# An antibody Fv against a KTSC domain-containing protein

The binder covered a patch of strands and adjoining loops, with charged and hydrophobic side chains close together, on a KTSC domain-containing protein from Enterobacterales. All structures and binding outcomes described here were computed, not measured.

Target sequence: MLFQDVTSSKIKTIGYYPSEKILEIVFIASGTYQYVGVSAKTHKAFLEAKSKGRFFDGVIKDKYLCRKIG

Starting Fv: VH: EVQLVQSGRGLVRPGGSLRLSCAASGFTFSNYDMSWVRQGPGMGLEWVSTILGGINYTYYVDSVKGRFTISRDNSKDTLFLHMTSLRAEDTAVYYCAKHSYEYLPFSSFGSWGQGTLVTVSS VL: DIVMTQSPSTLSASVGDRVTITCRASQSISNYLAWYQQKPGKAPKLLMYKASNLHTGVPSRFSGSGSGTEFTLTISSLQTDDFATYYCQKLGTSSSTFGPGTKVEIK

A model of the two together, with the target as the first chain:
């Protein structure tokens, strides 16, 4: 629903489904993943982070159930 | 051909429990999000619950939270709805529905089961 | 929560008529809307997705349009098979995702 290309060495696109609380990340090298139970506040903080890669590693990675979709 | 064949049915008193099932065939069941949609007598459609494919994550309409549990068995290609603390207002035909696309919870319901009547009355 | 409404609630028409059904969302839903057809005693069938895309096997006399808060389903020349109830749906998994329905009945 809300998709944004970003500048990062690791991440190509960040998307978010607000009603479902699903964060979708298109990685440059490793495919596309959906992370469940991610709040709108966390999504906003992710988009505002200076380093999307560091935010992902520190806040998202291994903190939310996810599925690979692509 | 996609098929969704529902079983389970019941006439049950308020406070009772039932378990509905929906047997799927003709698609890779584990890759699809699945939903239950109900329709009261003479009423419109109401989404009840969704379970994601590939991971155990679920969503419920507020009126059933804490009373209904959606689940799936990917080894048997079967979707379930376990209903407890049933109320008269839960009386409806319950449909299982397959989302139209793999891994897309924000998608339409492309295939539907035949429906299961659940009647909750004294 | 986004409320979906439909108009008219009931519509009487004859075979061959052009029929238009309206669905409104209380807030913008972009083009994330589906249409379903349901006959008495039967499960709904998907007609349209993303407002204007025909589902596989749906006759071309059905068309959809709109975005944002207002959407229409049009049947260009009503057939006997088209007497049914039509529901719009906001795509997603939140409460109140379906409109209340529009019944199309024979005049």
């Amino acid at each position: 629903m809300l998709f944004q290309d970003v500048t990062s060495s690791k991440i190509k696109t960040i998307g978010y489904y607000p009603s479902e609380k699903i964060l979708e990340i298109v990685f440059i090298a490793s495919g596309t993943y959906q992370y469940v139970g991610v709040s709108a506040k966390t999504h906003k903080a992710f988009l505002e982070a200076k380093s999307k890669g560091r935010f992902f590693d520190g806040v998202i990675k291994d903190k939310y159930l996810c599925r690979k979709i692509g | 051909e996609v098929q969704l064949v529902q079983s389970g049915r019941g006439l049950v008193r308020p406070g009772g429990s039932l378990r509905l099932s929906c047997a799927a065939s003709g698609f890779t069941f584990s890759n699809y999000d699945m939903s239950w949609v109900r329709q009261g007598p003479g009423m419109g459609l109401e989404w009840v619950s969704t379970i994601l494919g590939g991971i155990n994550y679920t969503y419920y309409v507020d009126s059933v939270k804490g009373r209904f549990t959606i689940s799936r068995d990917n080894s048997k290609d079967t979707l379930f709805l376990h209903m407890t603390s049933l109320r008269a207002e839960d009386t409806a035909v319950y449909y299982c529905a397959k989302h139209s696309y793999e891994y897309l919870p924000f998608s339409s319901f492309g295939s539907w089961g035949q429906g299961t009547l659940v009647t909750v009355s004294s | 929560d986004i409320v979906m409404t439909q108009s008219p609630s009931t519509l009487s028409a004859s075979v061959g008529d052009r029929v238009t059904i309206t669905c409104r969302a209380s807030q913008s839903i972009s083009n994330y809307l589906a249409w379903y057809q349901q006959k008495p005693g039967k499960a709904p069938k998907l007609l349209m997705y993303k407002a204007s895309n025909l589902h596989t096997g749906v006759p071309s006399r059905f068309s959809g349009s709109g975005s944002g808060t207002e959407f229409t389903l049009t049947i260009s020349s009503l057939q006997t098979d088209d007497f049914a109830t039509y529901y719009c749906q906001k795509l997603g998994t939140s409460s109140s995702t379906f409109g209340p329905g529009t019944k199309v009945e024979i005049k």

Binder residues carry H: for the heavy chain or L: for the light chain, and unprefixed residues belong to the target. Numbering is sequential along each chain, not an antibody scheme. Each trial was made on the running best, initially the starting Fv.

## H:Y57W + H:F106Y + L:T93R

The H:Y57W + H:F106Y + L:T93R variant was predicted to bind far less avidly than the running best. Previously, H:Tyr57 in CDR-H2 had rested on Val36, H:Phe106 in CDR-H3 had touched Met1 and Tyr17, and L:Thr93 in CDR-L3 had made a backbone hydrogen bond to Glu20. The variant could not be placed reliably, and no single mutation could be blamed.

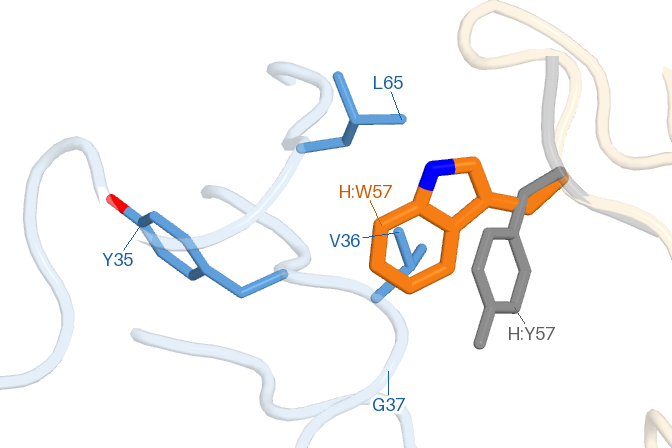
H:Y57W overlaid on the earlier pose near Tyr35, Val36, Gly37 and Leu65, with the old side chain gray, the new one orange and target residues blue. Throughout, dashed lines are the polar contacts of just the one model drawn; the text follows the consensus of the predictions, so the two can differ.

## H:D33E

H:D33E yielded a much looser predicted binder. H:Asp33 in CDR-H1 had formed a salt bridge with Arg67, but the variant had no dependable pose. Since glutamate keeps the charge and adds a methylene group, the bridge probably depended on the shorter reach of aspartate.

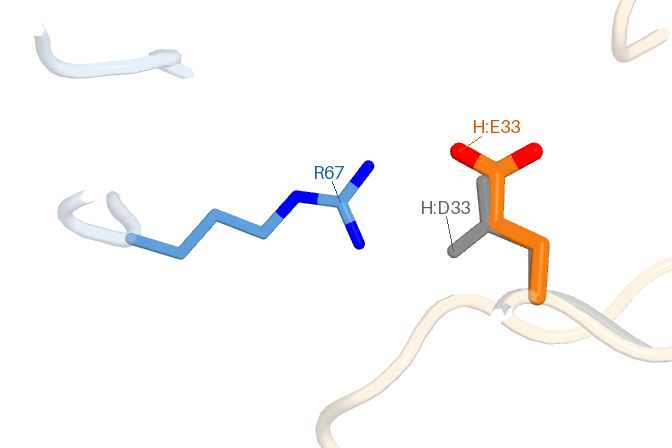
H:D33E overlaid on the earlier pose beside Arg67.

## H:G53R + H:I55P + H:L104I

In the model, H:G53R + H:I55P + H:L104I left the binder far worse at binding. In CDR-H2, the H:Gly53 backbone had hydrogen-bonded to Arg67, and H:Ile55 had lain against Val36, Cys66 and Arg67. H:Leu104 in CDR-H3 had only grazed Tyr17 and Arg67. No reliable complex emerged; charge repulsion or a loop distorted by proline may have contributed.

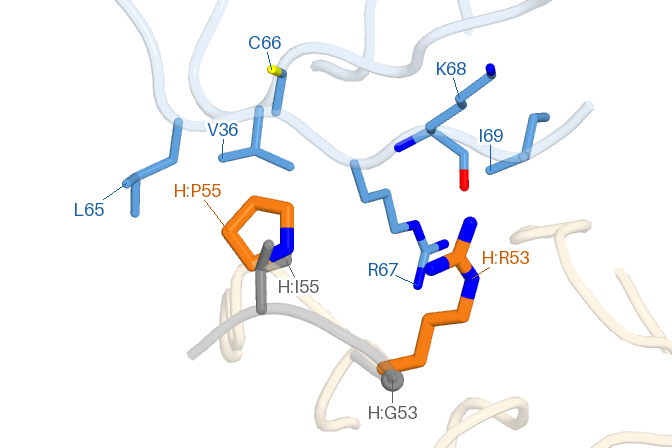
H:I55P and H:G53R overlaid on the earlier pose near Val36 and Leu65 through Ile69.

## H:Y59H + H:Y103L + H:F106L

With H:Y59H + H:Y103L + H:F106L, predicted binding worsened sharply. H:Tyr59 in CDR-H2 had touched Glu20 and hydrogen-bonded to its backbone. H:Tyr103 in CDR-H3 had leaned on Arg67 and Ile69 and made a backbone hydrogen bond to Gln34. These rings and H:Phe106 were replaced together, and the uncertain pose left their individual roles unresolved.

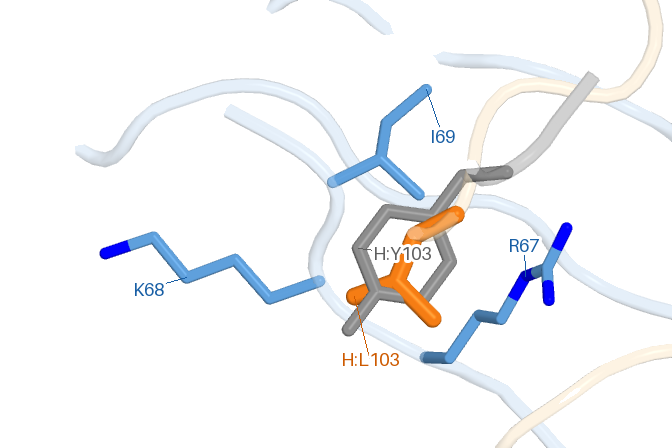
H:Y103L beside Arg67, Lys68 and Ile69.

## H:Y57E

Judged against the running best, H:Y57E conferred greatly diminished predicted binding. The variant could not be positioned with confidence. A carboxylate was presumably a poor substitute for the ring that had covered hydrophobic Val36, especially with acidic Glu20 nearby.

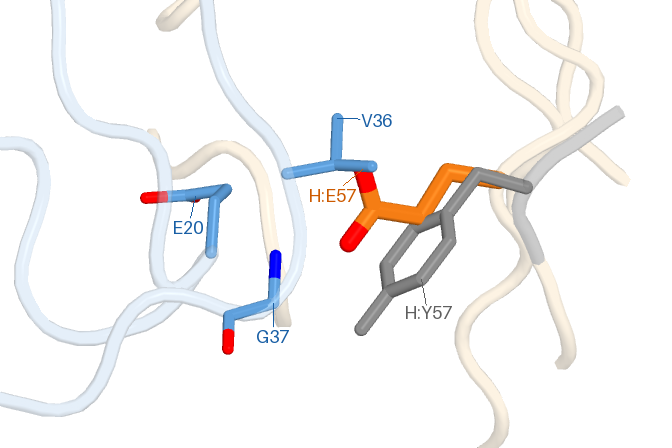
H:Y57E overlaid on the earlier pose near Glu20, Val36 and Gly37.

## H:Y59L

The H:Y59L variant was expected to bind less avidly than the running best. Leucine still touched Glu20 but had no hydroxyl to bond to its backbone. H:Tyr57 took over that bond and reached Ile22, while H:Pro105 lost contact with Glu20 and Ile22. The rearrangement apparently did not make up for the missing tyrosine.

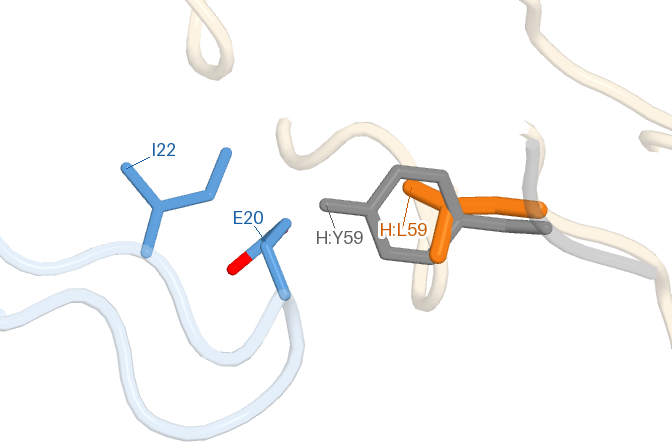
H:Y59L beside Glu20 and Ile22.

## H:Y103K + H:P105M + L:S94D

H:Y103K + H:P105M + L:S94D yielded a looser predicted binder. H:Lys103 kept the contacts with Arg67 and Ile69 but lost the backbone bond to Gln34. H:Met105 added Tyr17 and Gln34 to proline's contacts, and L:Asp94 in CDR-L3 touched Glu20, where serine had made no lasting contact. Placing lysine by arginine and aspartate by glutamate may have offset the wider coverage.

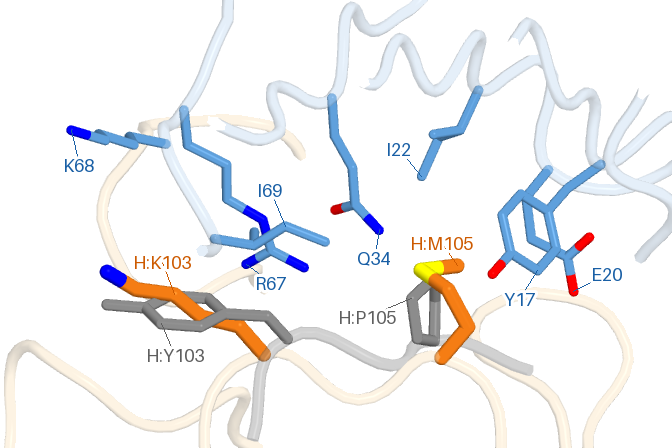
H:P105M and H:Y103K among Tyr17, Glu20, Ile22, Gln34, Arg67 and Ile69.

## H:L52E + H:Y103W + L:G92Y

In the model, H:L52E + H:Y103W + L:G92Y left binding far weaker. H:Leu52 in CDR-H2 and H:Tyr103 had both flanked Arg67, while L:Gly92 in CDR-L3 had merely brushed Glu20. An acid near Arg67 might seem complementary, but with two bulkier side chains also introduced, no trustworthy pose remained to identify the cause.

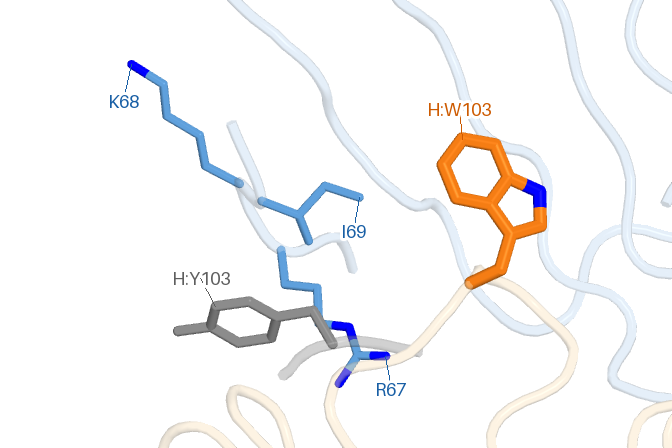
H:Y103W overlaid on the earlier pose near Arg67, Lys68 and Ile69.

## L:Y32W

With L:Y32W, predicted binding held about level. Tryptophan lay against Met1 as tyrosine had, suggesting that either ring suited this CDR-L1 contact. The mutation was not kept.

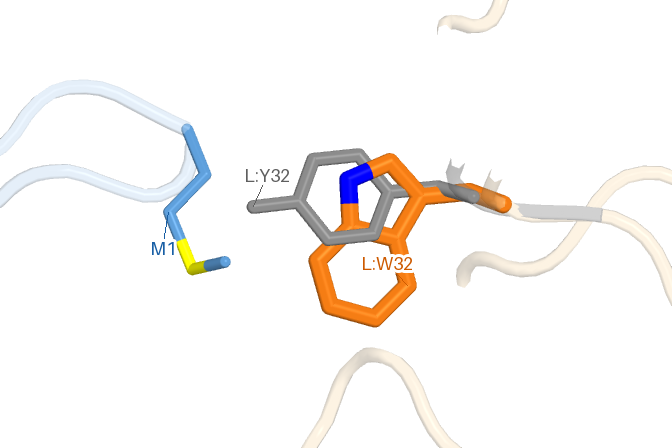
L:Y32W beside Met1.

## H:G53D

Judged against the running best, H:G53D conferred much poorer predicted binding. Glycine had bonded to Arg67 through its backbone, and adding an opposite charge there left no credible pose. As with the earlier arginine, the difficulty may have been accommodating a side chain at all.

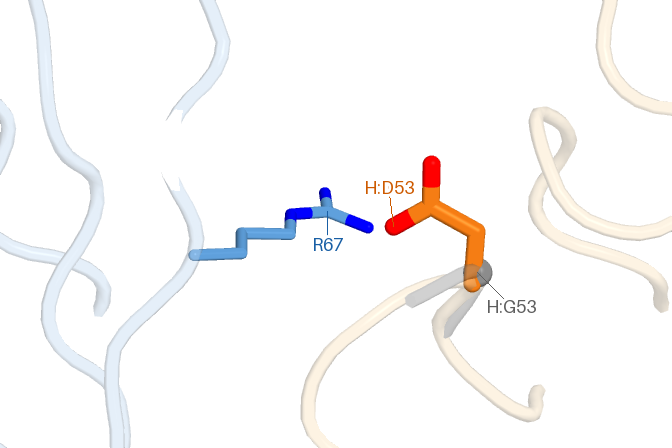
H:G53D overlaid on the earlier pose beside Arg67.

## H:Y101W + H:E102G + H:L104F

The H:Y101W + H:E102G + H:L104F variant was predicted to bind more avidly, and it became the running best. CDR-H3 positions 101 and 102 made no lasting target contact before or after. Unlike the marginal leucine, H:Phe104 settled against Glu20 and Ile22 and made a backbone hydrogen bond to Gln34. H:Tyr103 gave up its own bond to Gln34, and H:Pro105 left Ile22. The new ring plausibly fitted this surface better, although its neighbouring mutations could have helped by reshaping the loop.

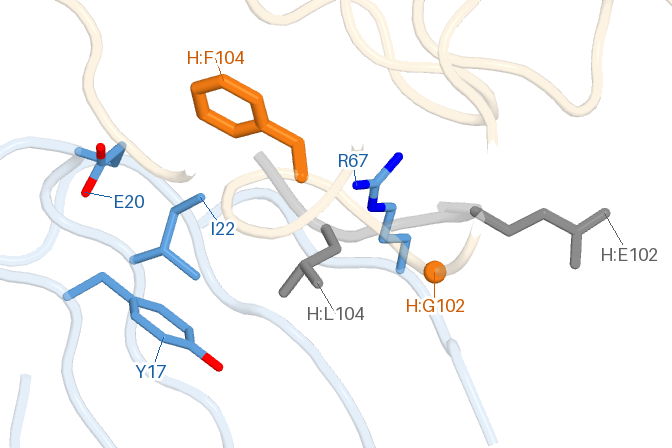
H:L104F and H:E102G with Tyr17, Glu20, Ile22 and Arg67.

## H:G53R + H:I55E + H:Y103F

H:G53R + H:I55E + H:Y103F yielded a far looser predicted binder. It again gave position 53 a side chain, put a charge where H:Ile55 had met Val36, Cys66 and Arg67, and removed the hydroxyl from the ring on Ile69. With no reliable pose, these effects could not be separated.

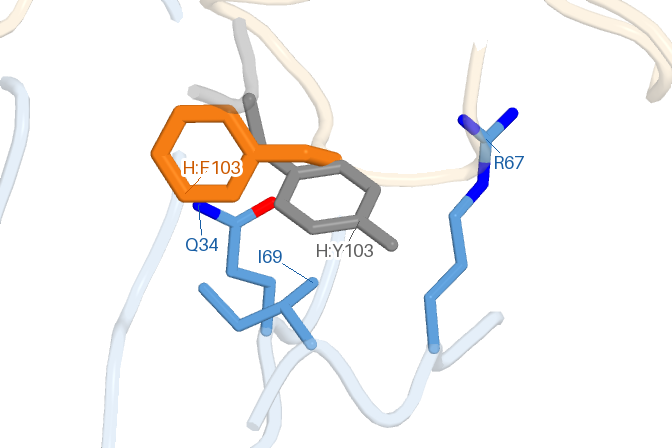
H:Y103F near Gln34, Arg67 and Ile69.

## L:S94G

In the model, L:S94G left the binder better at binding, and it was carried forward. In the running best, L:Ser94 had made a backbone hydrogen bond to Glu20. Glycine made no lasting contact, but neighbouring L:Thr93 now nestled against Glu20. Added flexibility may have let CDR-L3 seat that threonine more closely.

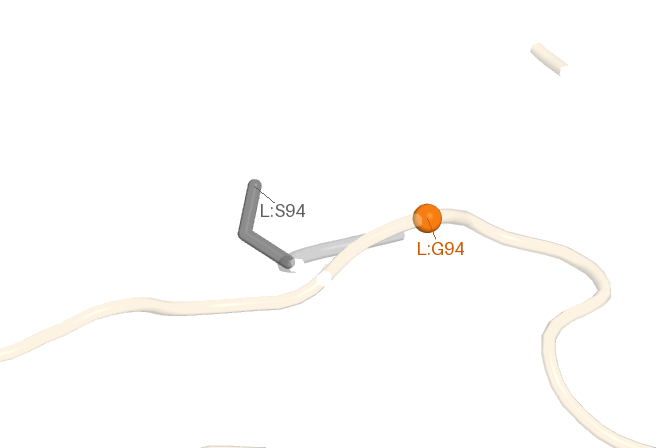
L:S94G with the old binder overlaid on the new pose, and no target residue close enough to draw.

## H:Y57L

With H:Y57L, predicted binding fell steeply. The side chain facing Val36 stayed hydrophobic, yet the complex could no longer be modelled reliably. Together with the glutamate result, this suggested a need for tyrosine's flat ring or its hydroxyl, beyond hydrophobicity alone.

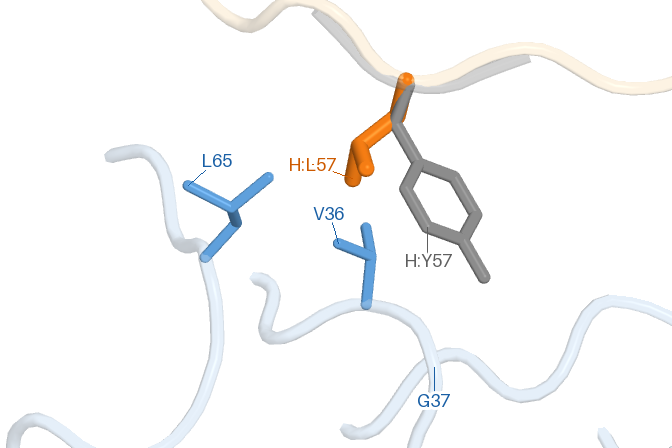
H:Y57L overlaid on the earlier pose near Val36, Gly37 and Leu65.

## L:T93R

Judged against the running best, L:T93R conferred greatly diminished predicted binding. Arginine still touched Glu20 and kept the backbone bond, but lost threonine's additional hydrogen bond to it and came close to Arg67. H:Phe104 lost Glu20, Ile22 and Gln34, while H:Tyr103 regained Gln34 and Arg67. Repulsion from Arg67 and the disturbance of CDR-H3 probably outweighed any attraction to Glu20.

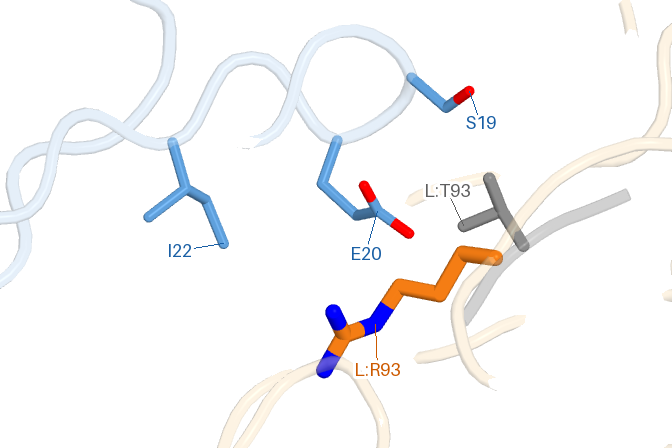
L:T93R beside Ser19, Glu20 and Ile22.

## H:F106G

The H:F106G variant was expected to bind more avidly, and it became the running best. Position 106 gave up Met1 and Tyr17, but L:Tyr32 now rested on Tyr17 and hydrogen-bonded to it, and H:Ile55 reached Leu65. Removing the ring apparently made room for a closer fit elsewhere, which the earlier tyrosine and leucine might not have allowed.

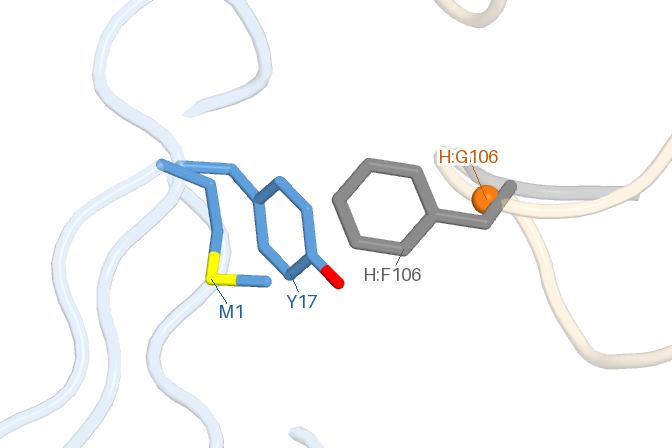
H:F106G beside Met1 and Tyr17.

## H:G53N + H:Y57F + L:T93P

H:G53N + H:Y57F + L:T93P yielded a much looser predicted binder. It added a side chain by Arg67, removed the hydroxyl from the ring on Val36, and replaced the threonine bonded to Glu20 with proline, which cannot donate a hydrogen bond. The pose was too uncertain to show which mattered most.

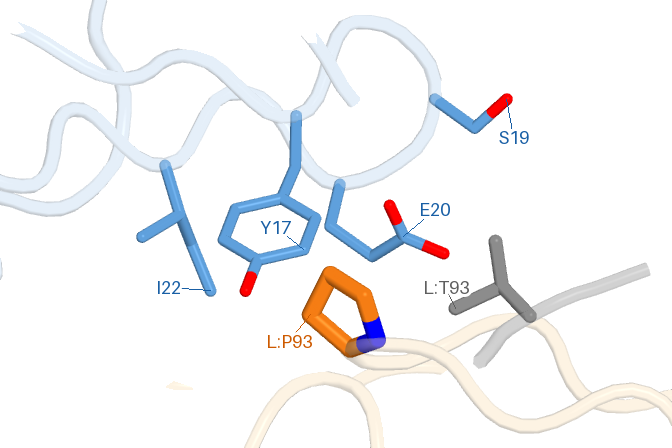
L:T93P overlaid on the earlier pose near Tyr17, Ser19, Glu20 and Ile22.

## The final design

The best design overall carried H:Y101W + H:E102G + H:L104F + H:F106G + L:S94G. It had a confidently modelled interface and was predicted to bind far better than the starting Fv.

Final Fv: VH: EVQLVQSGRGLVRPGGSLRLSCAASGFTFSNYDMSWVRQGPGMGLEWVSTILGGINYTYYVDSVKGRFTISRDNSKDTLFLHMTSLRAEDTAVYYCAKHSWGYFPGSSFGSWGQGTLVTVSS VL: DIVMTQSPSTLSASVGDRVTITCRASQSISNYLAWYQQKPGKAPKLLMYKASNLHTGVPSRFSGSGSGTEFTLTISSLQTDDFATYYCQKLGTGSSTFGPGTKVEIK

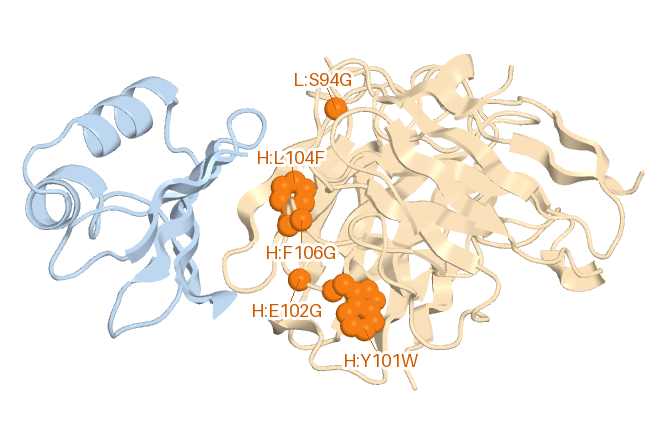
The whole final complex, with the target pale blue, the binder pale orange and side chains that differ from the start as orange spheres.

## What the target wanted from a binder

Around Arg67, the predictions favored a short acid at H:Asp33 and glycine at H:Gly53. Hydrophobic H:Leu52 and H:Ile55 completed that site, and H:Tyr103 covered Ile69, although these were only ever mutated in combinations. Over Val36, the favored residue was aromatic H:Tyr57.

Around Glu20, the predictions favored the hydroxyl-bearing H:Tyr59 and L:Thr93. H:Phe104, introduced with two other mutations, spanned Glu20 and Ile22 and bonded to Gln34, while H:Pro105 met Tyr17 and Glu20. Glycines at H:Gly106 and L:Gly94 seemed to help by letting other residues approach, including L:Tyr32 against Met1 and Tyr17.

The predictions argued against lengthening H:Asp33, giving H:Gly53 a side chain, or replacing H:Tyr57 or H:Tyr59 with nonaromatic residues. They also disfavored charges added merely to match a neighbour: with Glu20 and Arg67 both within reach, a long side chain suited to one could be repelled by the other.